Q: The target is deoxynogalonate monooxygenase from Actinomycetes: MPTRVNDGVDADEVTFVNRFTVHGGPAEFESVFARTAAFFARQPGFVRHTLLRERDKDNSYVNIAVWTDHDAFRRALAQPGFLPHATALRALSTSEHGLFTARQTLPEGGDTTGSGHR

The starting binder is a nanobody, numbered sequentially along its chain: QLQLVETGGGLVKPGGSLRLSCVVSGFTVFNYFMAWVRQAPGKELEWVSDILELVNFTYYADSVKGRFTISTDNAKNTLYLQMSSLKPEDTAVYYCARTNADDPNSYDYWGQGTQVTVSS

Predicted structure:
């Protein structure tokens, strides 16, 4: 079922975008998030993630995570091992999220392994 | 003892509404991917919707989007399915289930089901 588009983005890929408002300490939030990201990075179908902090707000973060397909994303969320990570993040923050498919990507040919290599 | 008990099914006219309930004991609904799955007469099981309340995730089959709403009540440890704009093709036995962590298209615990019949 996967269909590749001309820009190199896999049409079956989903992008999870989660915006956090942190109510605890930002350093603690980033530590908890790093452990959460490490958990997800081991799951089948994980492609990449980036955690962003708003330049002028210490407590505003966005995570952008790419998965090979919707089922892989749902399987990762369903893992019992996610529960303590989700609980720890919720103790420090509130969030809103969406699941997206890519429509446009620059540069063309989107390399999911990241620019500059390793 | 894990137990899931569905109620709220019945006979309803096309365009009508029903709310299904699934009372759960033995685990906390808020923490798990919970699902509604249905089986129409002579058909295979069809996933309807699921929810992981812990992170506020809901998903719907295309056939029910905009008509059905899945939700939970943590105080009552209960899963709901609010169904509106019901159609004859929604006629089925509806099951409450817990999603298998290793395969989100399979389920490790099920309720007994509740019959929904949409007919003139």
């Amino acid at each position: 079922m996967p269909t590749r588009v001309n820009d190199g983005v896999d049409a079956d890929e989903v992008t999870f975008v989660n915006r956090f408002t942190v109510h605890g300490g930002p350093a603690e939030f980033e530590s908890v998030f790093a452990r959460t990201a490490a958990f997800f990075a081991r799951q089948p179908g994980f492609v990449r993630h980036t955690l962003l902090r708003e330049r002028d707000k210490d407590n505003s973060y966005v995570n952008i995570a790419v998965w090979t397909d919707h089922d892989a994303f749902r399987r990762a969320l369903a893992q019992p091992g996610f529960l303590p990570h989700a609980t720890a993040l919720r103790a420090l923050s509130t969030s809103e999220h969406g699941l997206f498919t890519a429509r446009q990507t620059l540069p063309e040919g989107g390399d999911t392994t990241g620019s500059g290599h390793r | 003892q894990l137990q899931l008990v569905e109620t709220g099914g019945g006979l309803v006219k096309p365009g009508g509404s029903l709310r299904l309930s699934c009372v759960v004991s033995g685990f906390t609904v808020f923490n798990y991917f919970m699902a509604w799955v249905r089986q129409a007469p002579g058909k295979e099981l069809e996933w309807v919707s699921d929810i992981l309340e812990l992170v506020n995730f809901t998903y719907y089959a295309d056939s029910v989007k905009g008509r059905f709403t899945i939700s939970t009540d943590n105080a009552k440890n209960t899963l709901y399915l609010q169904m509106s704009s019901l159609k004859p093709e929604d006629t089925a036995v509806y099951y409450c289930a817990r999603t298998n962590a290793d395969d989100p298209n399979s389920y490790d615990y099920w309720g007994q089901g509740t019959q929904v019949t949409v007919s003139s």

A: All structures and binding outcomes here are predictions, without experimental support.

Q: The binder's Ala101, in CDR3, rests against target Ala78 and makes a backbone hydrogen bond to Gln79. How does Ala101Pro affect binding?

A: Unfavourably: predicted binding suffers, and no reliable bound arrangement emerges. Proline restricts the backbone and lacks an amide hydrogen, which may not suit this version of the loop. The starting design remains the running best.

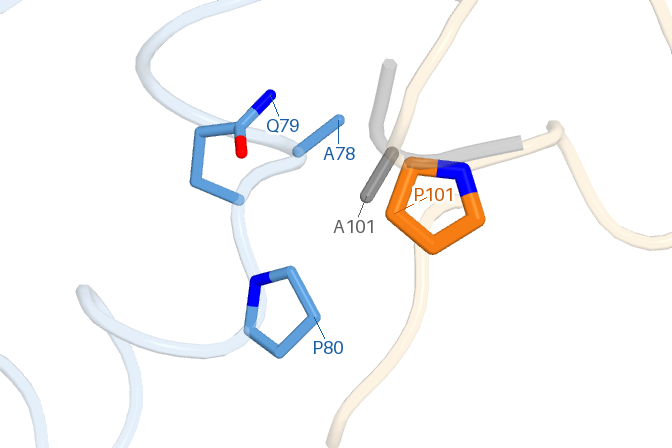
Ala101Pro beside target Ala78, Gln79 and Pro80, with the old side chain gray, the new one orange and target residues blue. Here and below, any dashes link polar atoms that lie close in one sampled model; a bond that most other predictions lack is treated as absent in the text.

Q: In CDR2, Leu54 touches target Leu83 and Ala86. Does the Leu54Tyr design bind more tightly than the running best?

A: No, about as tightly in the prediction, so leucine stays. Tyrosine adds target Phe82 and a backbone hydrogen bond to Arg90, but binder Phe30 loses its Arg90 contact, possibly cancelling the gain.

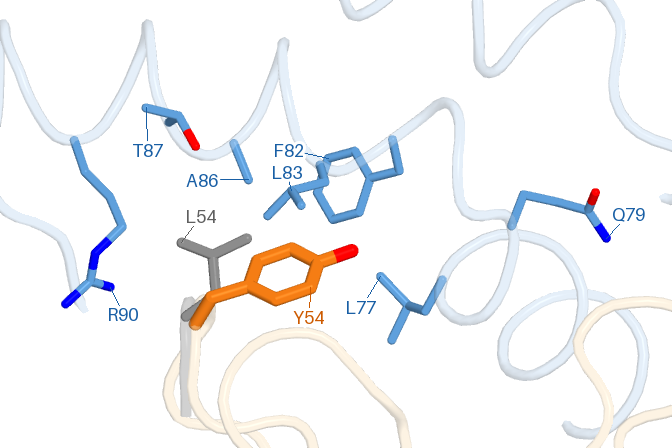
Leu54Tyr with target Phe82, Leu83, Ala86 and Arg90.

Q: Leu52, also in CDR2, lies against target Leu77. Does Leu52Tyr bring stronger binding?

A: No, modelled binding weakens, and the swap is dropped. The binder has no convincing placement; perhaps this hydrophobic spot cannot accommodate a larger ring with a polar tip.

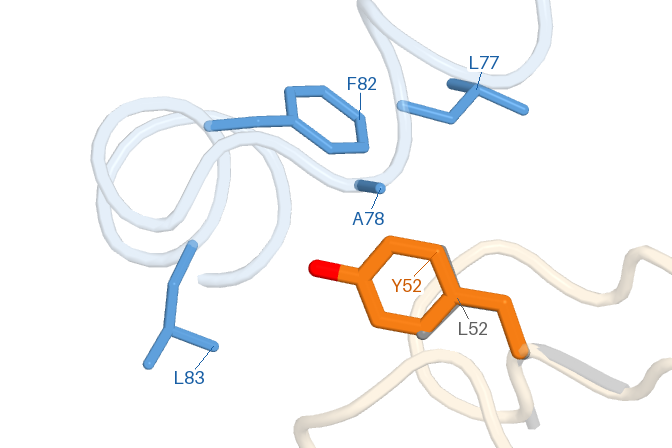
Leu52Tyr laid onto the earlier pose, near target Leu77, Ala78, Phe82 and Leu83.

Q: Phe33 in CDR1 contacts target Leu77 and Ala78, while Asn105 in CDR3 hydrogen-bonds to target Asp71. Would you expect Phe33Trp + Asn105His to destabilise the complex?

A: No, it is predicted to be stabilised, and this becomes the running best. Trp33 lies against target Arg74 and Ala78. His105 touches target Arg4 and Asp71, hydrogen-bonds to Asp7 and Asp71, and pairs backbones with Val5. Binder Tyr59 also gains a hydrogen bond to target His70. The wider polar network may help, though neither swap is tested alone.

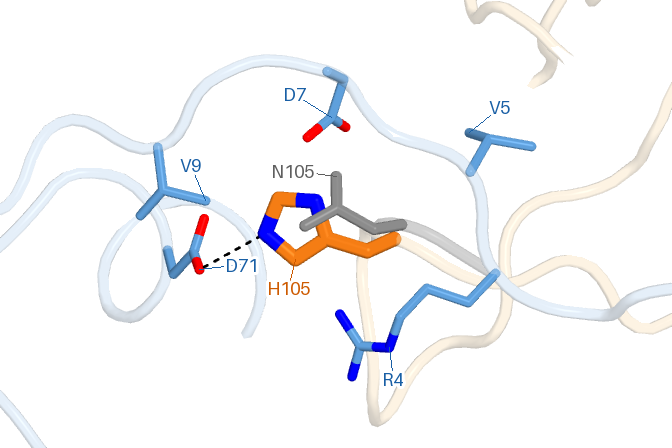
Asn105His near target Arg4, Val5, Asp7 and Asp71, with the old binder laid onto the new pose.

Q: With binder Trp33 now against target Arg74 and Ala78, what is the effect of Trp33Tyr?

A: Neutral: computed binding is essentially unaltered. Tyrosine reaches the same two residues, suggesting that either aromatic ring serves. Tryptophan stays.

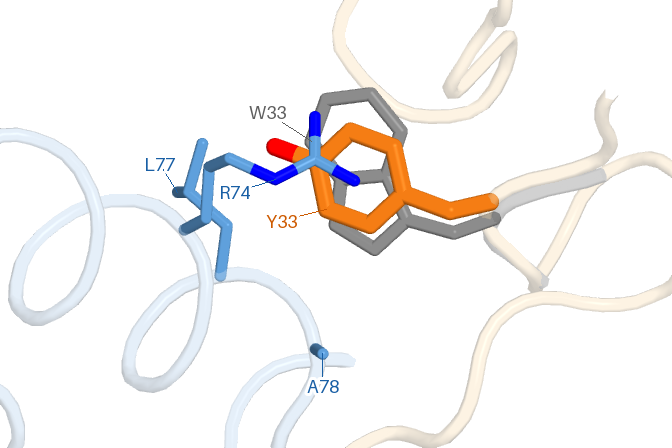
Trp33Tyr with target Arg74, Leu77 and Ala78.

Q: Phe57 in CDR2 sits among target Phe16, Phe73, Leu77 and His97. Does the Phe57Ser design bind more tightly?

A: No, it is predicted to bind less tightly and is set aside. Serine hydrogen-bonds to target His97 but gives up the packing, probably too little in exchange on this largely hydrophobic patch. Binder Val55 and Tyr59 also lose their hydrogen bonds to target His97 and His70, respectively.

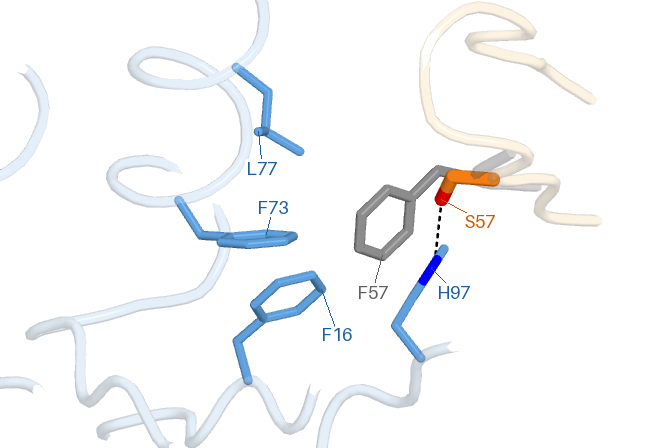
Phe57Ser with target Phe16, Phe73, Leu77 and His97.

Q: Binder Phe57 therefore still covers that patch, and Ala101 still meets target Ala78 and Gln79. Does Phe57Ile + Ala101Pro bring stronger binding?

A: Yes, stronger binding is predicted, making this the running best. Ile57 keeps target Phe73 and His97, while Pro101 only grazes target Arg75, Ala78 and Gln79. Isoleucine may fit more comfortably while staying hydrophobic, but the contacts do not explain the gain. Proline, harmful alone in the starting design, is tolerated in this setting.

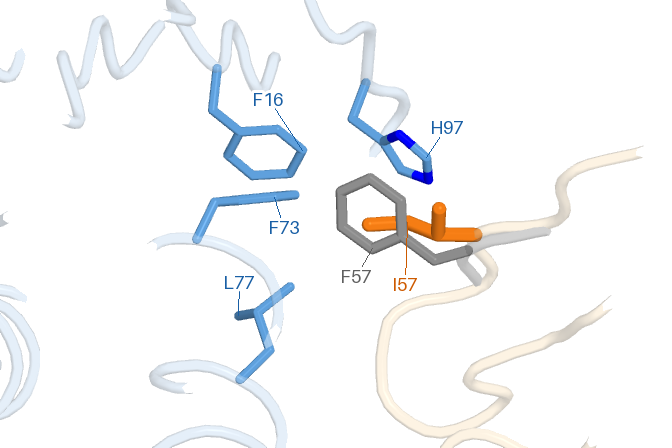
Phe57Ile with target Phe16, Phe73, Leu77 and His97.

Q: Tyr107 in CDR3 has no consistent contact with the target. Would Tyr107Phe destabilise the complex?

A: No, predicted stability stays about the same, and tyrosine is retained. Phenylalanine finds no lasting partner either, so the hydroxyl seems dispensable. Binder Pro104 loses contact with target Arg75 at no apparent cost.

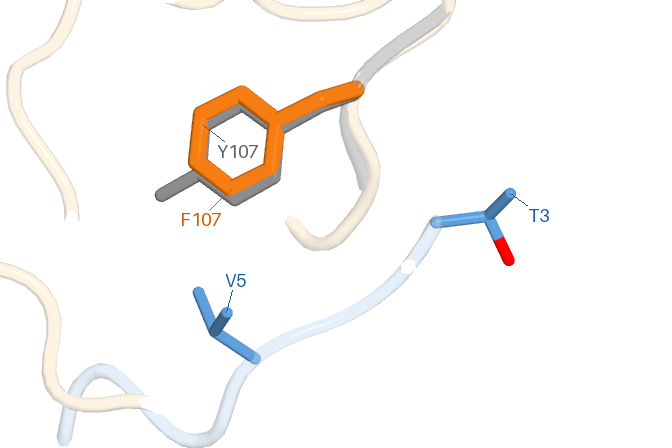
Tyr107Phe near target Thr3 and Val5, with the old binder laid onto the new pose.

Q: Asn56 in CDR2 makes a backbone hydrogen bond to target His97. How would you characterise Asn56Asp?

A: As neutral: expected binding hardly changes, so Asn56 stays. The bond survives the added negative charge, presumably because it depends on the main chain.

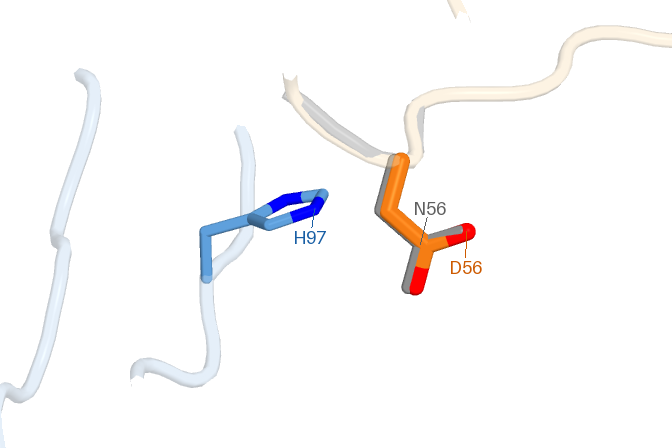
Asn56Asp beside target His97.

Q: Asn31 in CDR1 touches target Leu83. Binder Leu54 now contacts target Phe82, Leu83 and Ala86, with a backbone hydrogen bond to Arg90. Does Asn31Tyr + Leu54Ile bind more tightly?

A: No, far less tightly by prediction, and neither swap is kept. Tyr31 still touches target Leu83. Ile54 retains target Ala86 and the Arg90 bond but loses Phe82 and Leu83. Branching nearer the backbone may spoil the fit, although the bulky tyrosine could also be responsible.

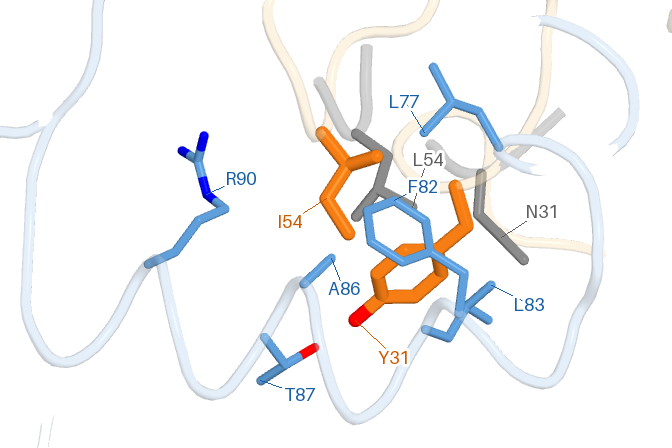
Asn31Tyr + Leu54Ile with target Phe82, Leu83, Ala86 and Arg90.

Q: Phe30 in CDR1 leans on target Arg90, and binder Asn56 bonds to target His97. Does Phe30Leu + Asn56Asp strengthen binding?

A: No; modelled binding roughly matches the running best, which stands. Leu30 only brushes target Leu83 and Arg90, and Asp56 keeps its backbone bond. Binder Glu53 gains a backbone hydrogen bond to target Arg90, perhaps compensating for the lost ring.

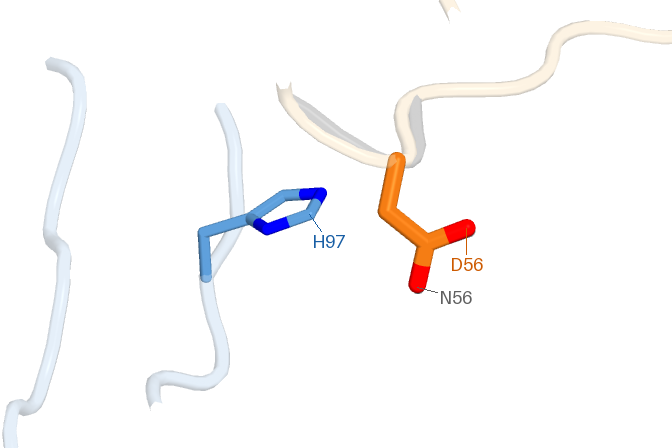
The Asn56Asp swap of this pair, beside target His97.

Q: Binder Trp33 now lies along target Arg74 and hydrogen-bonds to its backbone, while Asn56 holds target His97. Would Trp33Phe + Asn56Asp destabilise the complex?

A: No, computed stability is much the same, and the running best is unchanged. Phe33 contacts target Arg74 and Ala78, Asp56 keeps its bond, and binder Pro101 settles against target Ala78. Packing seems sufficient without tryptophan's hydrogen bond.

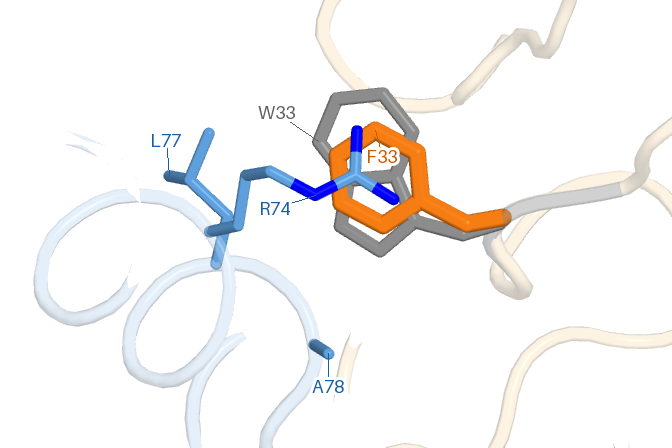
Trp33Phe near target Arg74, Leu77 and Ala78, with the old binder laid onto the new pose.

Q: Binder Trp33 engages target Arg74, and binder Ile57 meets target Phe73 and His97. What does Trp33Gln + Ile57Ser do to binding?

A: It is very unfavourable: predicted binding suffers greatly, and the design is discarded. There is no dependable bound structure to inspect. Smaller polar side chains probably remove packing from both loops, in line with the earlier loss from serine at binder position 57.

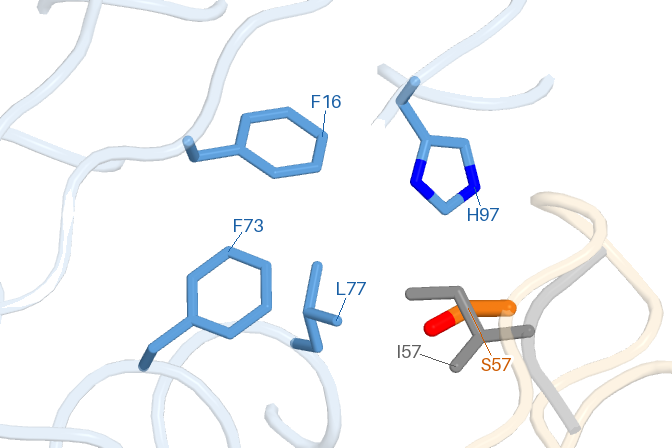
Ile57Ser with target Phe16, Phe73, Leu77 and His97.

Q: Trp33Phe + Pro101Ala replaces the ring on target Arg74 and the proline skimming target Arg75, Ala78 and Gln79. Does this design bind more tightly?

A: No, it is expected to bind about as tightly and is not adopted. Phe33 keeps target Arg74, and Ala101 regains target Ala78 and the backbone bond to Gln79. Both swaps restore starting residues, which hints that binder His105 and Ile57 matter more in the earlier paired gains.

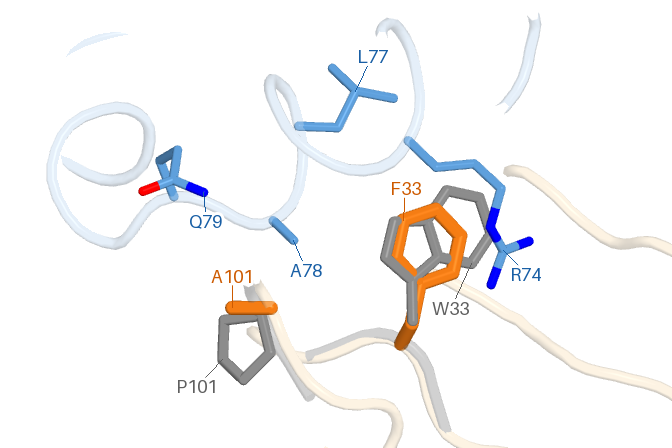
Trp33Phe + Pro101Ala near target Arg74, Ala78 and Gln79, with the old binder laid onto the new pose.

Q: Binder Phe30 contacts target Arg90, and Ile57 contacts target Phe73 and His97. Does Phe30Arg + Ile57Val bring stronger binding?

A: No, predicted binding weakens sharply, so both are dropped. The binder cannot be placed with confidence. Arginine may repel target Arg90, and valine may underfill the hydrophobic patch, but their effects cannot be separated.

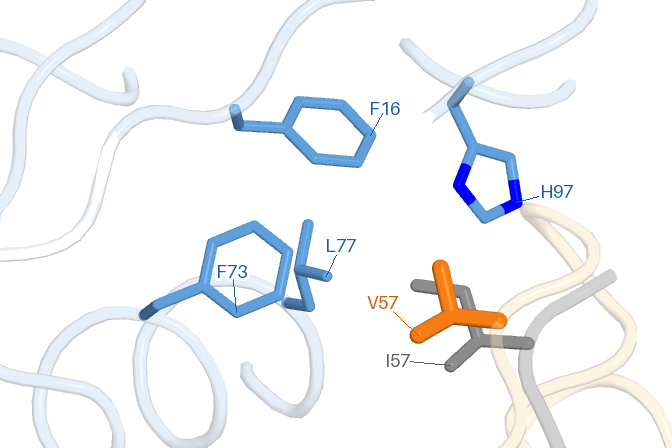
Ile57Val with target Phe16, Phe73, Leu77 and His97.

Q: Glu53 in CDR2 scarcely reaches target Arg90, and binder Asn56 has its backbone bond to target His97. Would you expect Glu53Pro + Asn56Asp to destabilise the complex?

A: Yes, it is predicted to be destabilised, and the pair is left behind. Pro53 makes no persistent contact, while Asp56 keeps its bond. Since Asn56Asp alone is neutral, proline is the likelier cause, perhaps by straining CDR2.

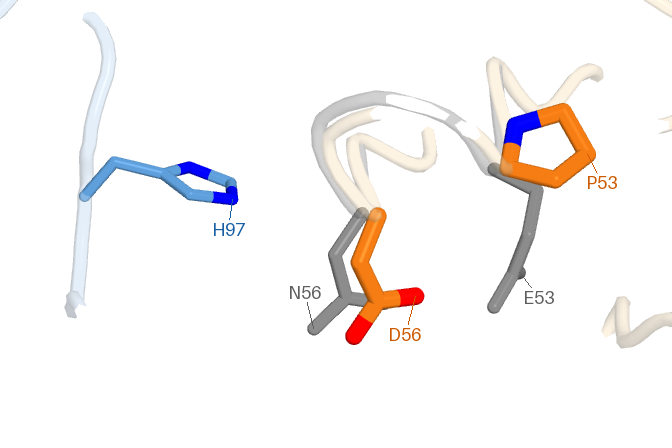
Glu53Pro + Asn56Asp with target His97.

Q: Tyr32 in CDR1 has no regular partner on the target. What is the effect of Tyr32His?

A: Favourable: predicted binding improves, and this becomes the running best. His32 has no stable target contact either, so contacts do not explain the result. An influence on loop shape is one possibility.

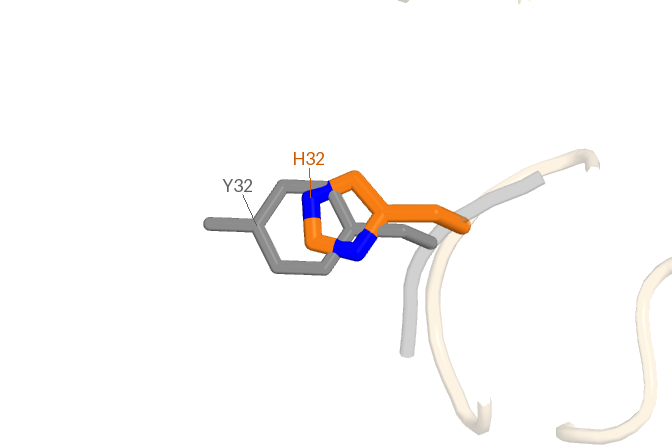
Tyr32His, with no target residue close enough to be drawn.

Q: Which design is best overall?

A: The one carrying Tyr32His + Phe33Trp + Phe57Ile + Ala101Pro + Asn105His. It is predicted to bind far better than the start, with moderate confidence in its interface.

Its sequence is: QLQLVETGGGLVKPGGSLRLSCVVSGFTVFNHWMAWVRQAPGKELEWVSDILELVNITYYADSVKGRFTISTDNAKNTLYLQMSSLKPEDTAVYYCARTNPDDPHSYDYWGQGTQVTVSS

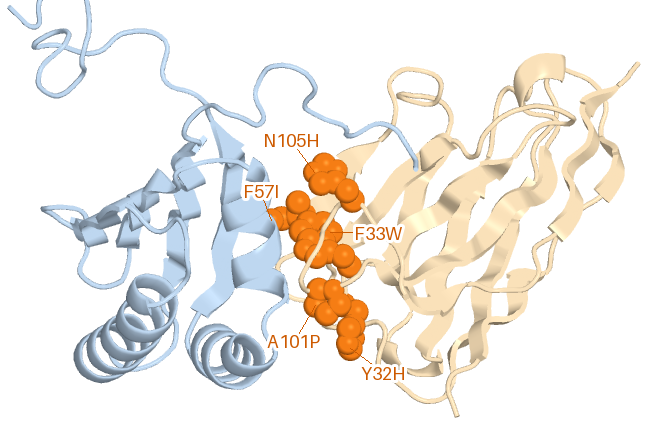
The whole final complex, with the target pale blue, the binder pale orange and side chains that differ from the start as orange spheres.

Q: What does this target want from a binder?

A: The predictions favour a hydrophobic CDR2 with well-fitted side chains: Leu52 on target Leu77, Leu54 on target Phe82, Leu83 and Ala86, and Ile57 on target Phe73 and His97. Binder Val55 and Asn56 add backbone bonds to target His97, with aspartate equally acceptable at 56.

They also favour an aromatic ring at binder position 33 against target Arg74, which forms a salt bridge with binder Asp50. The binder's His105 and Tyr59 supply hydrogen bonds to target Asp71 and His70, respectively. Binder Phe30 covers target Leu83 and Arg90, and His32 seems to help indirectly.

On the binder, the predictions argue against serine at 57, tyrosine at 52 and probably proline at 53, while proline at 101 depends on its setting. The pairs most clearly to avoid are Asn31Tyr + Leu54Ile, Trp33Gln + Ile57Ser and Phe30Arg + Ile57Val.